Client: The target is ScpB, a subunit of the bacterial SMC-Scp complex.

Target sequence: MRENESKTKVTQELFNERTISDESIVEALIAASPEPISEYKISRATGIDPQRITKIVDDLNRQYRNSGRSFEIRYIAGGYSFYVLPDFAPWLEELASRTSLHITRSMLEVLAIVAVKQPVTKKVIDKIRGVNSIGPLQQLLSERLITIKGRAKTPGRPFIYVTTKRFLKLFGLEKDSDIPKIEELKELFEEK

Starting minibinder: MSKETRRQYFEEWLKLEYETLEQALLGDLSEEERKKLKAEFDKKWAEIEKKLTKLYNEALKEEQ

The predicted pose of the binder on its target:
């Protein structure tokens, strides 16, 4: 038997069409949903009876337990969602703690520039800081403290950054005009 | 955290940003004066990073 022929046969077997079961479809919809998804919404999308969906979820959870998975499906807040088993809480707490430690001086410098000079491009931010701001900008976007309003009409069509309503709420501000301009900063913080 | 405390931290942060810009414009400092100012600003920045990290994490809990 040739070793190369064995490799070719295995490749062909792996390309056989996969049978898609109702169970797999229900699992995929629950996994893809960013919010709890009801049995009625799943039923509308699939044509599967809501009572069957409950049984399918019970069968899925039994399979997860039998194979030692770290998660299960729970029905909470009017729908199905994946939850990590409580046994993994120490690692999840450590992960969340590291996320909370990501507000750095460089993020604050970039955020201040956007807040007082918005609408603003990365090129302007970099010129003011004298260093590349791609890292802090990406982090501020992921935290939703800033957003992209659109693209400038200059060559390259660079993104235009502004603060969000989340930024205003974070600092107890009601509207963008509550953010001082640079020239106003001198007046706010001078003696007398 | 109250709305007034969040505004206070916001103002403390912007004041520190302004003071940092002013210090960067000073050109006639001895090396010893530069070290002292740097140590002073590093302390202020560490404190504001703590305050704003706390503020952000408390706001995250309120959104959930």
């Amino acid at each position: 038997m040739r070793e190369n022929e064995s490799k070719t046969k295995v490749t062909q077997e792996l390309f056989n069409e996969r049978t898609i079961s109702d169970e797999s479809i229900v699992e995929a919809l629950i996994a893809a949903s960013p919010e709890p998804i009801s049995e009625y919404k799943i039923s509308r999308a699939t044509g599967i009876d809501p009572q069957r969906i409950t049984k399918i979820v019970d069968d899925l959870n039994r399979q997860y337990r039998n194979s030692g998975r770290s998660f299960e499906i729970r029905y909470i807040a009017g729908g199905y969602s994946f939850y990590v088993l409580p046994d993994f809480a120490p690692w999840l707490e450590e992960l969340a703690s590291r996320t909370s430690l990501h507000i750095t001086r460089s993020m604050l410098e970039v955020l201040a520039i956007v807040a007082v000079k918005q609408p603003v491009t990365k090129k302007v931010i970099d010129k003011i800081r004298g260093v590349n701001s791609i890292g802090p900008l990406q982090q501020l976007l992921s935290e939703r403290l800033i957003t992209i309003k659109g693209r400038a009409k200059t060559p390259g069509r660079p993104f235009i950054y502004v603060t969000t309503k989340r930024f205003l709420k974070l600092f107890g501000l009601e509207k963008d005009s509550d953010i001082p301009k640079i020239e106003e900063l001198k007046e706010l913080f001078e003696e007398k | 955290m109250s709305k007034e405390t969040r505004r206070q931290y916001f103002e403390e942060w912007l004041k520190l940003e302004y003071e940092t810009l002013e210090q960067a414009l000073l050109g006639d400092l001895s090396e010893e004066e530069r070290k002292k100012l740097k140590a002073e600003f590093d302390k202020k920045w560490a404190e504001i990073e703590k305050k704003l990290t706390k503020l952000y994490n408390e706001a995250l809990k309120e959104e959930q």

What is the site like?

Consultant: Two binder helices cover a mostly helical, hydrophobic patch including target L108, L111, F167, L170 and F171, bordered by charged R105, E143 and R166. Nothing here is measured; structures and outcomes are all predicted. Each mutant is compared with the reference, the best design so far.

Client: Would you expect R6->N to destabilise the complex?

Consultant: Yes, it is likely much destabilised. In the binder's first helix, R6 hydrogen-bonds to the backbone of target K169 and L170 and lies against L170 and F171. Asparagine is probably too short to do the same, and no reliable binding mode emerges.

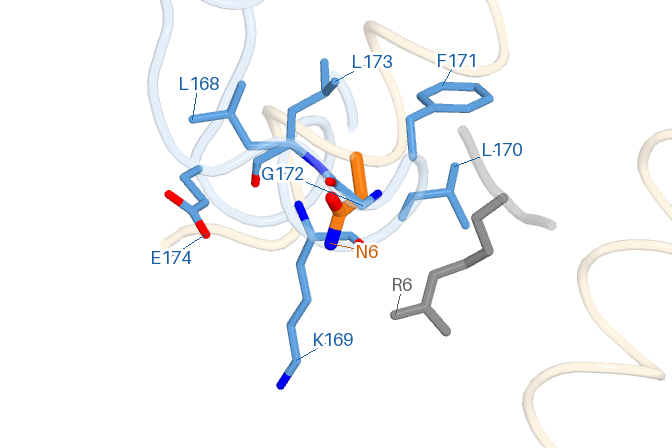
R6->N overlaid on the earlier pose, with the old side chain gray, the new one orange, and target residues, including K169, L170 and F171, blue. Each close-up shows one of several predicted models, with close polar atoms joined by dashes; the description keeps to bonds found in a majority of the models.

Client: Is the binder worse than the reference after K3->L + R6->D + F10->Y + W13->V?

Consultant: Yes, it is predicted to bind far worse. Binder K3 forms a salt bridge with target E174, while F10 and W13 share target F167 and F171. The mutant cannot be placed with confidence. Lost charge and aromatic bulk could both matter, as could replacing R6 alone.

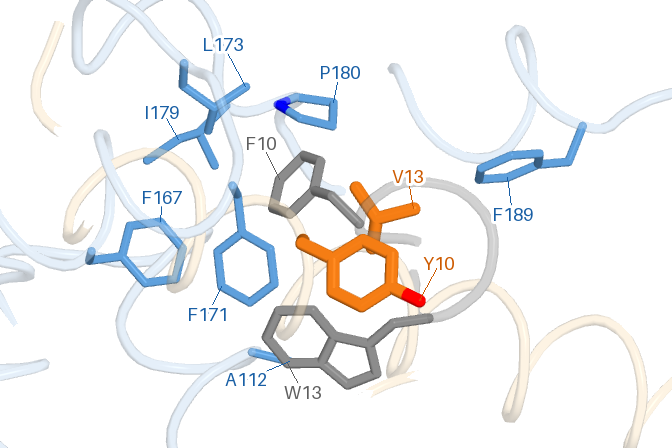
F10->Y + W13->V overlaid on the earlier pose, near target A112, F167, F171 and L173.

Client: Is binding better after W13->F + L14->I, or not?

Consultant: Not better; the prediction is far worse, with no dependable pose. Binder W13 rests on the patch around target L108, and L14 on target P180, L185 and F189. Both replacements stay hydrophobic, so shape may be the problem, but their effects cannot be separated.

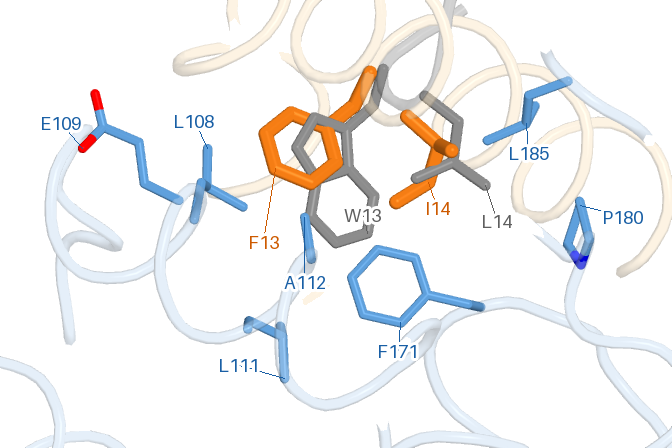
W13->F + L14->I beside target L108, F171, P180 and L185.

Client: Does K3->S + R7->I + K15->Y + L55->Q improve binding?

Consultant: No, it makes predicted binding far worse. Besides K3's salt bridge, the reference has R7 bonding to target G172's backbone, K15 against target F189, and L55 against target L170 and F171. The new contacts are uncertain, though polar glutamine seems ill suited to that greasy surface.

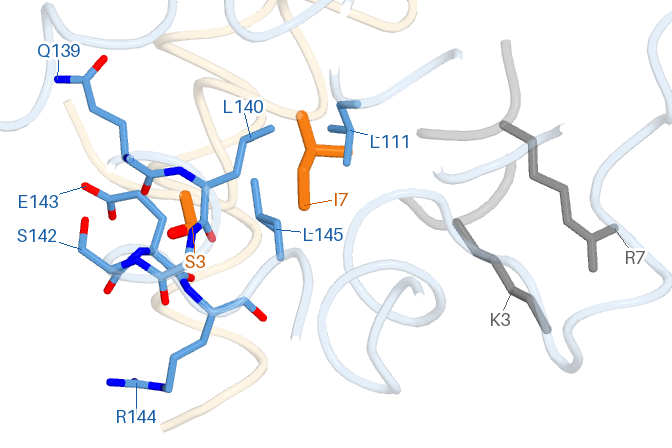
K3->S + R7->I overlaid on the earlier pose, with target L111 and Q139 through L145.

Client: Would you expect E17->G to destabilise the complex?

Consultant: No, it is likely stabilised, and this becomes the reference. Binder E17 touches target E109 and A112, bonding to E109's backbone, whereas glycine makes no lasting contact. Removing an acid beside another acid may ease repulsion and let the helix settle. Binder F10 now reaches target I179, W13 bonds to target L108's backbone, and L14 trades target F189 for A112.

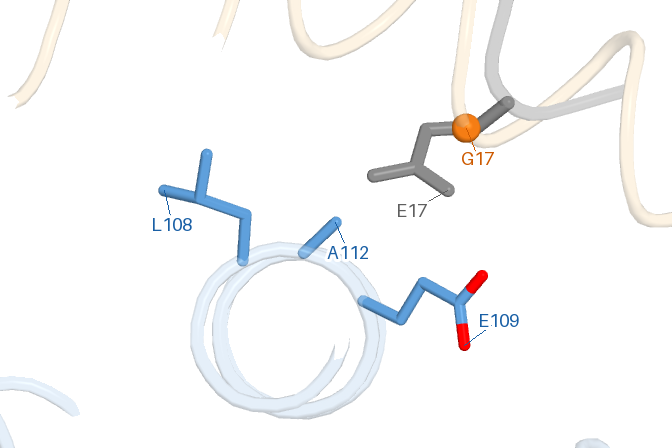
E17->G beside target L108, E109 and A112.

Client: Is the binder worse than this reference after T20->V + Y56->R?

Consultant: Yes, it is expected to bind far worse, and its placement is unresolved. Binder T20 only grazes target R105, but Y56, in the second helix, nestles among target I103, L145 and L170 and hydrogen-bonds to E143 and R166. Losing that ring is the likelier cause.

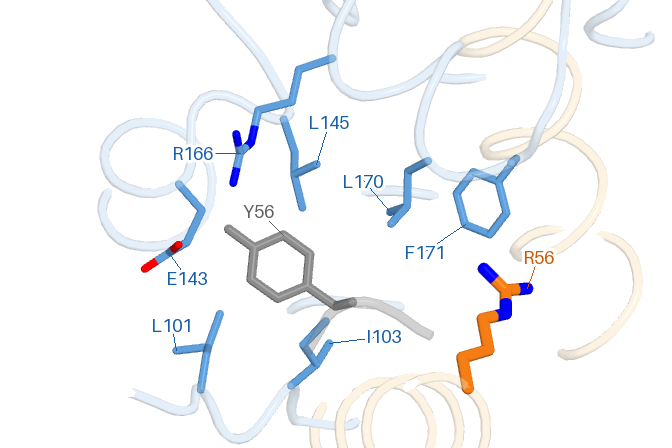
Y56->R overlaid on the earlier pose, among target I103, E143, R166 and L170.

Client: Is binding better after R7->L + F41->V + W45->H + E63->T, or not?

Consultant: It is predicted to be far worse. In the reference, W45 covers target R105, L108 and E109, F41 brushes R105, and E63 pairs with target R166. Shrinking both rings while removing that salt bridge and R7's hydrogen bond may explain why no convincing complex forms.

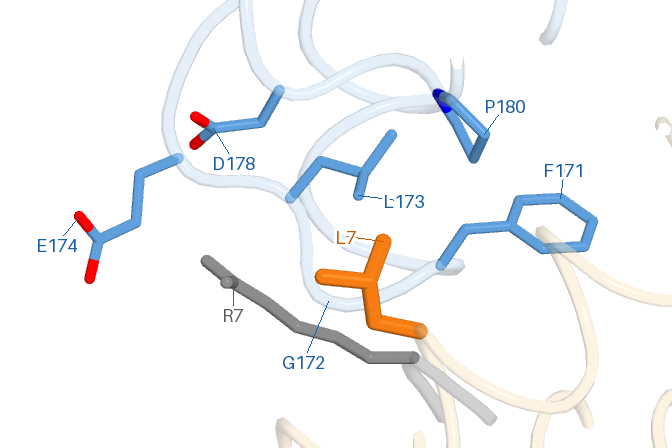
R7->L near target G172, L173 and E174.

Client: Does R6->V + E49->P improve binding?

Consultant: No, modelled binding is far worse, without a trustworthy pose. Binder E49 lies against target T104 and R105, bonding to R105's backbone. Proline cannot supply that bond and may kink the second helix, while valine cannot replace R6's bond to target K169.

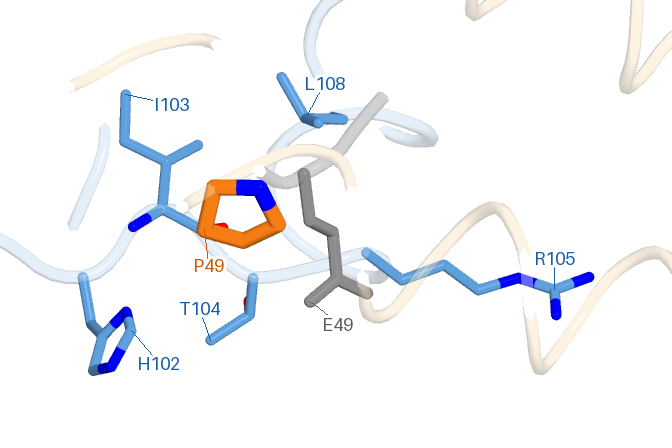
E49->P overlaid on the earlier pose, beside target T104 and R105.

Client: Would you expect R7->I + E49->W to destabilise the complex?

Consultant: Yes, likely severely. Both original side chains hydrogen-bond to the target backbone, at G172 and R105 respectively. Isoleucine has no polar group and tryptophan may be too bulky, though the mutant's arrangement is too uncertain to tell.

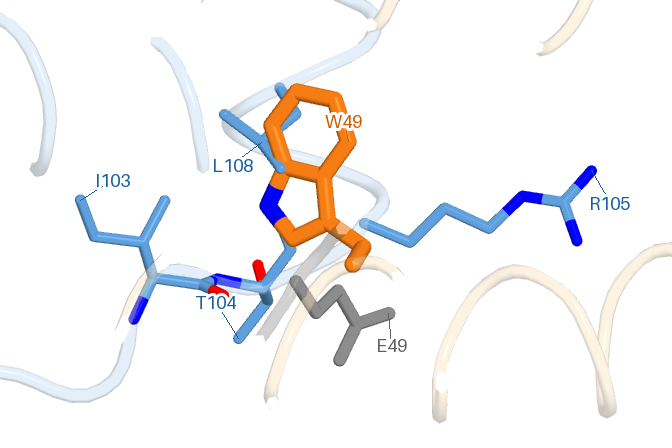
E49->W overlaid on the earlier pose, beside target T104, R105 and L108.

Client: Is the binder worse than the reference after W13->F + Y18->F + L21->I + T53->N?

Consultant: No, it is predicted to bind better, and all four carry forward. Binder F13 keeps tryptophan's hydrophobic partners, and F18 adds target L185. Where L21 only skims target I128, I21 sits against I113, V116, K117 and I128. Binder N53 keeps threonine's bond to target I103's backbone and adds packing with H102 and I103. Broader coverage may explain the gain, but no substitution can be credited alone. Since F13 is tolerated here, its earlier failure may reflect L14->I or the different background.

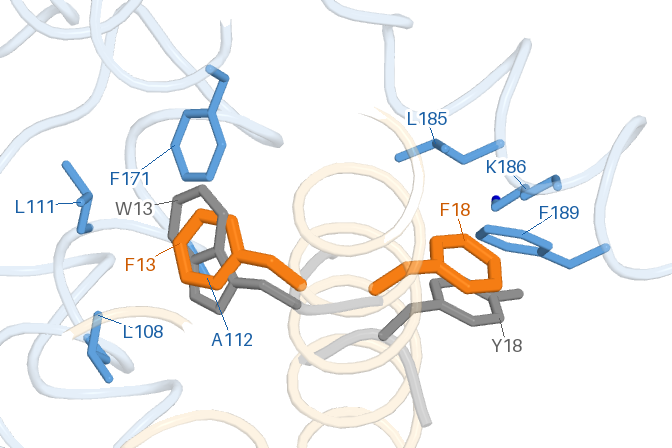
W13->F + Y18->F with target L108, F171, L185 and F189.

Client: Is binding better after F18->L, or not?

Consultant: Not better; it is predicted to be about unchanged, so F18 stays. Leucine keeps target I182, L185 and K186 but loses F189, while binder L14 picks up L185. A ring seems dispensable here.

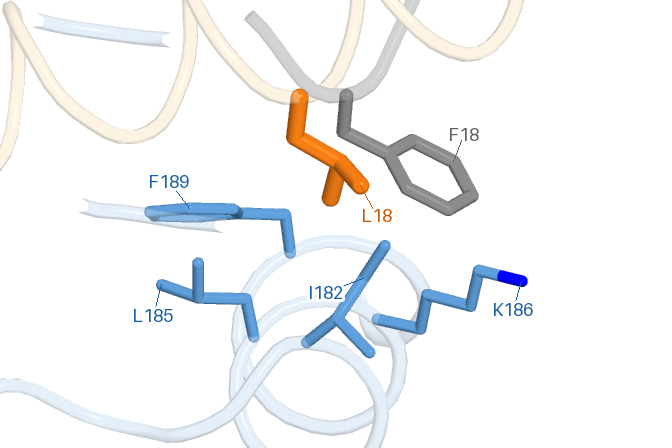
F18->L beside target I182, L185, K186 and F189.

Client: Does F13->I + E22->F improve binding?

Consultant: No, computed binding is far worse, with no clear docking position. Binder E22 hardly meets target K186, whereas F13 sits centrally on target L108, L111, A112, F167 and F171. Branched isoleucine may fill that space poorly, though E22->F could contribute.

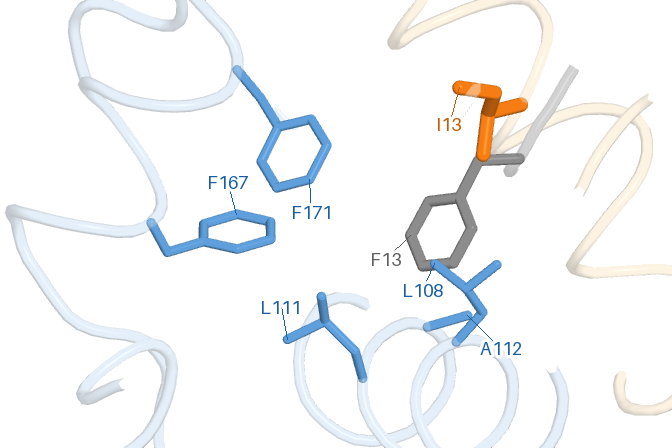
F13->I among target L108, L111, A112, F167 and F171.

Client: Would you expect L25->E + A59->F to destabilise the complex?

Consultant: No, it is likely stabilised, making this the reference. Binder A59 scarcely reaches target L170, but phenylalanine spreads across R166, K169 and L170, plausibly using the hydrocarbon stems of the charged residues. Position 25 has no persistent contact either way, so the ring is the likelier contributor, though it is not isolated.

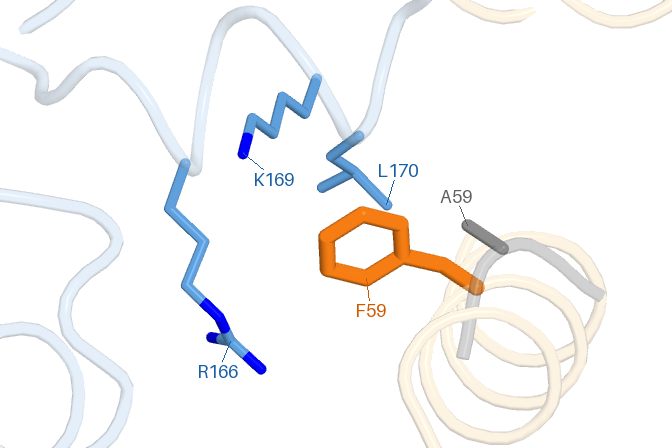
A59->F beside target R166, K169 and L170.

Client: Is the binder worse than that reference after D42->Q + F59->E?

Consultant: Yes, it is predicted to bind worse. Binder Q42 loses aspartate's salt bridge to target R105, and E59 only brushes target K169 and L170. New contacts elsewhere, such as binder W45 on target A112, apparently do not compensate.

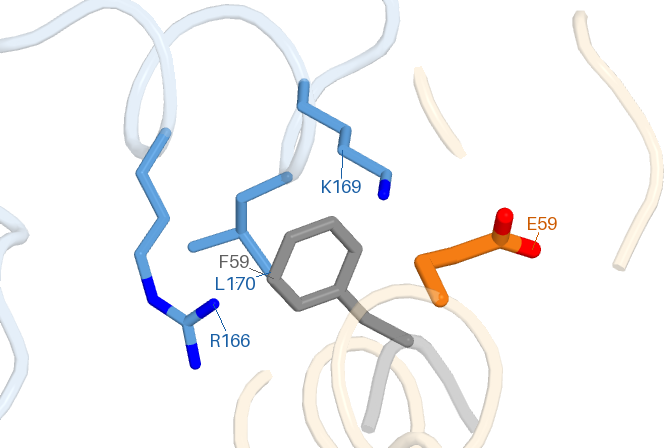
F59->E beside target R166, K169 and L170.

Client: Is binding better after K15->Q + K35->A, or not?

Consultant: Not better; expected binding is about the same, and the reference stands. Glutamine leans on target F189 as lysine does, and binder position 35 stays off the interface, so neither charge appears important.

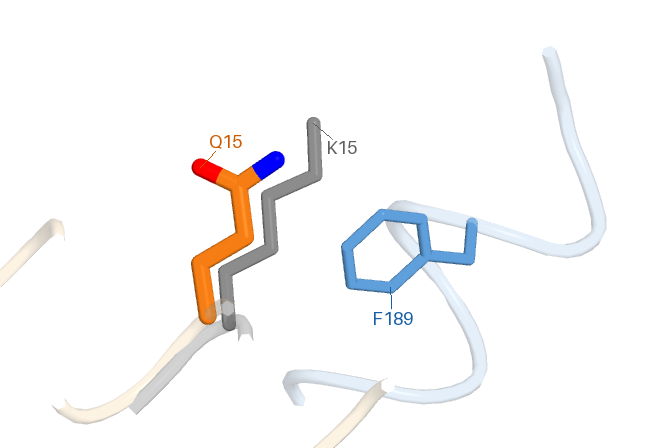
K15->Q beside target F189.

Client: Does E11->P + K15->E + Y56->R + F59->L improve binding?

Consultant: No, it makes predicted binding far worse. Binder R56 forms a salt bridge with target E143, and E15 and L59 keep their predecessors' partners, but the binder shifts. Position 56 loses target L170, L55 leaves target L170 and F171, and D42's salt bridge breaks. Proline may also distort the first helix.

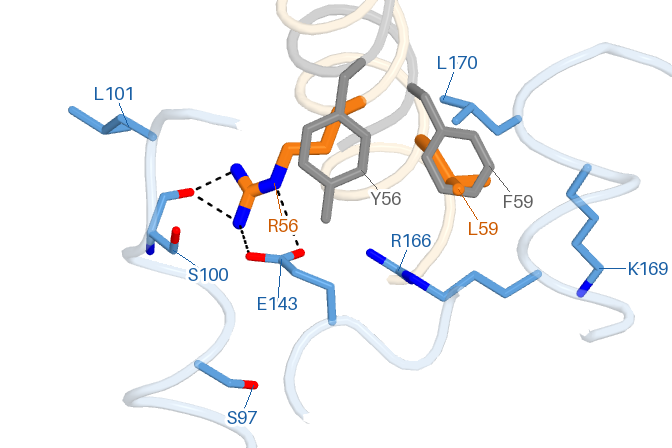
Y56->R + F59->L near target S100, E143, R166 and L170.

Client: Which design is best overall?

Consultant: The one carrying W13->F + E17->G + Y18->F + L21->I + L25->E + T53->N + A59->F, which has a confidently modelled interface and is predicted to bind far better than the start.

Final sequence: MSKETRRQYFEEFLKLGFETIEQAELGDLSEEERKKLKAEFDKKWAEIEKKLNKLYNEFLKEEQ

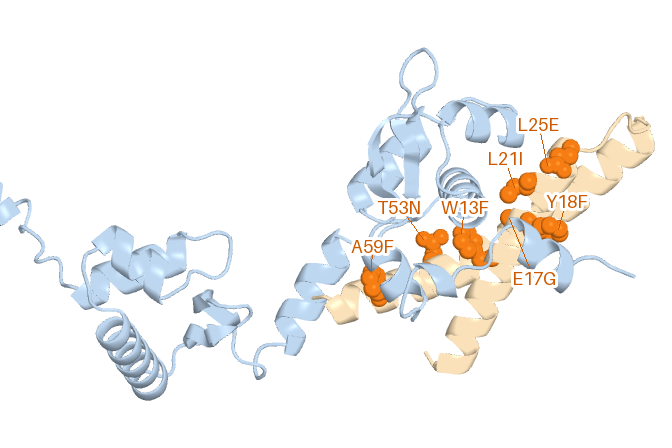
The whole final complex, with the target pale blue, the binder pale orange, and side chains that differ from the start as orange spheres.

Client: What does this target want from a binder?

Consultant: The predictions favor broad hydrophobic coverage: binder rings at 10 and 13 against target F167 and F171, phenylalanine or leucine at 18, and isoleucine at 21 beside target V116. On the second helix, they favor W45 over target L108, with L55, Y56 and F59 around target L170.

At the rim, they favor binder R6 over asparagine and G17 over glutamate, both isolated by single substitutions. Combined changes suggest keeping acids at 42 and 63 opposite target R105 and R166, and hydrogen-bonding side chains at 49 and 53. They also argue against helical prolines, smaller branched residues at 13, and trading the rings at 56 or 59 for charges, even when an opposite charge lies nearby.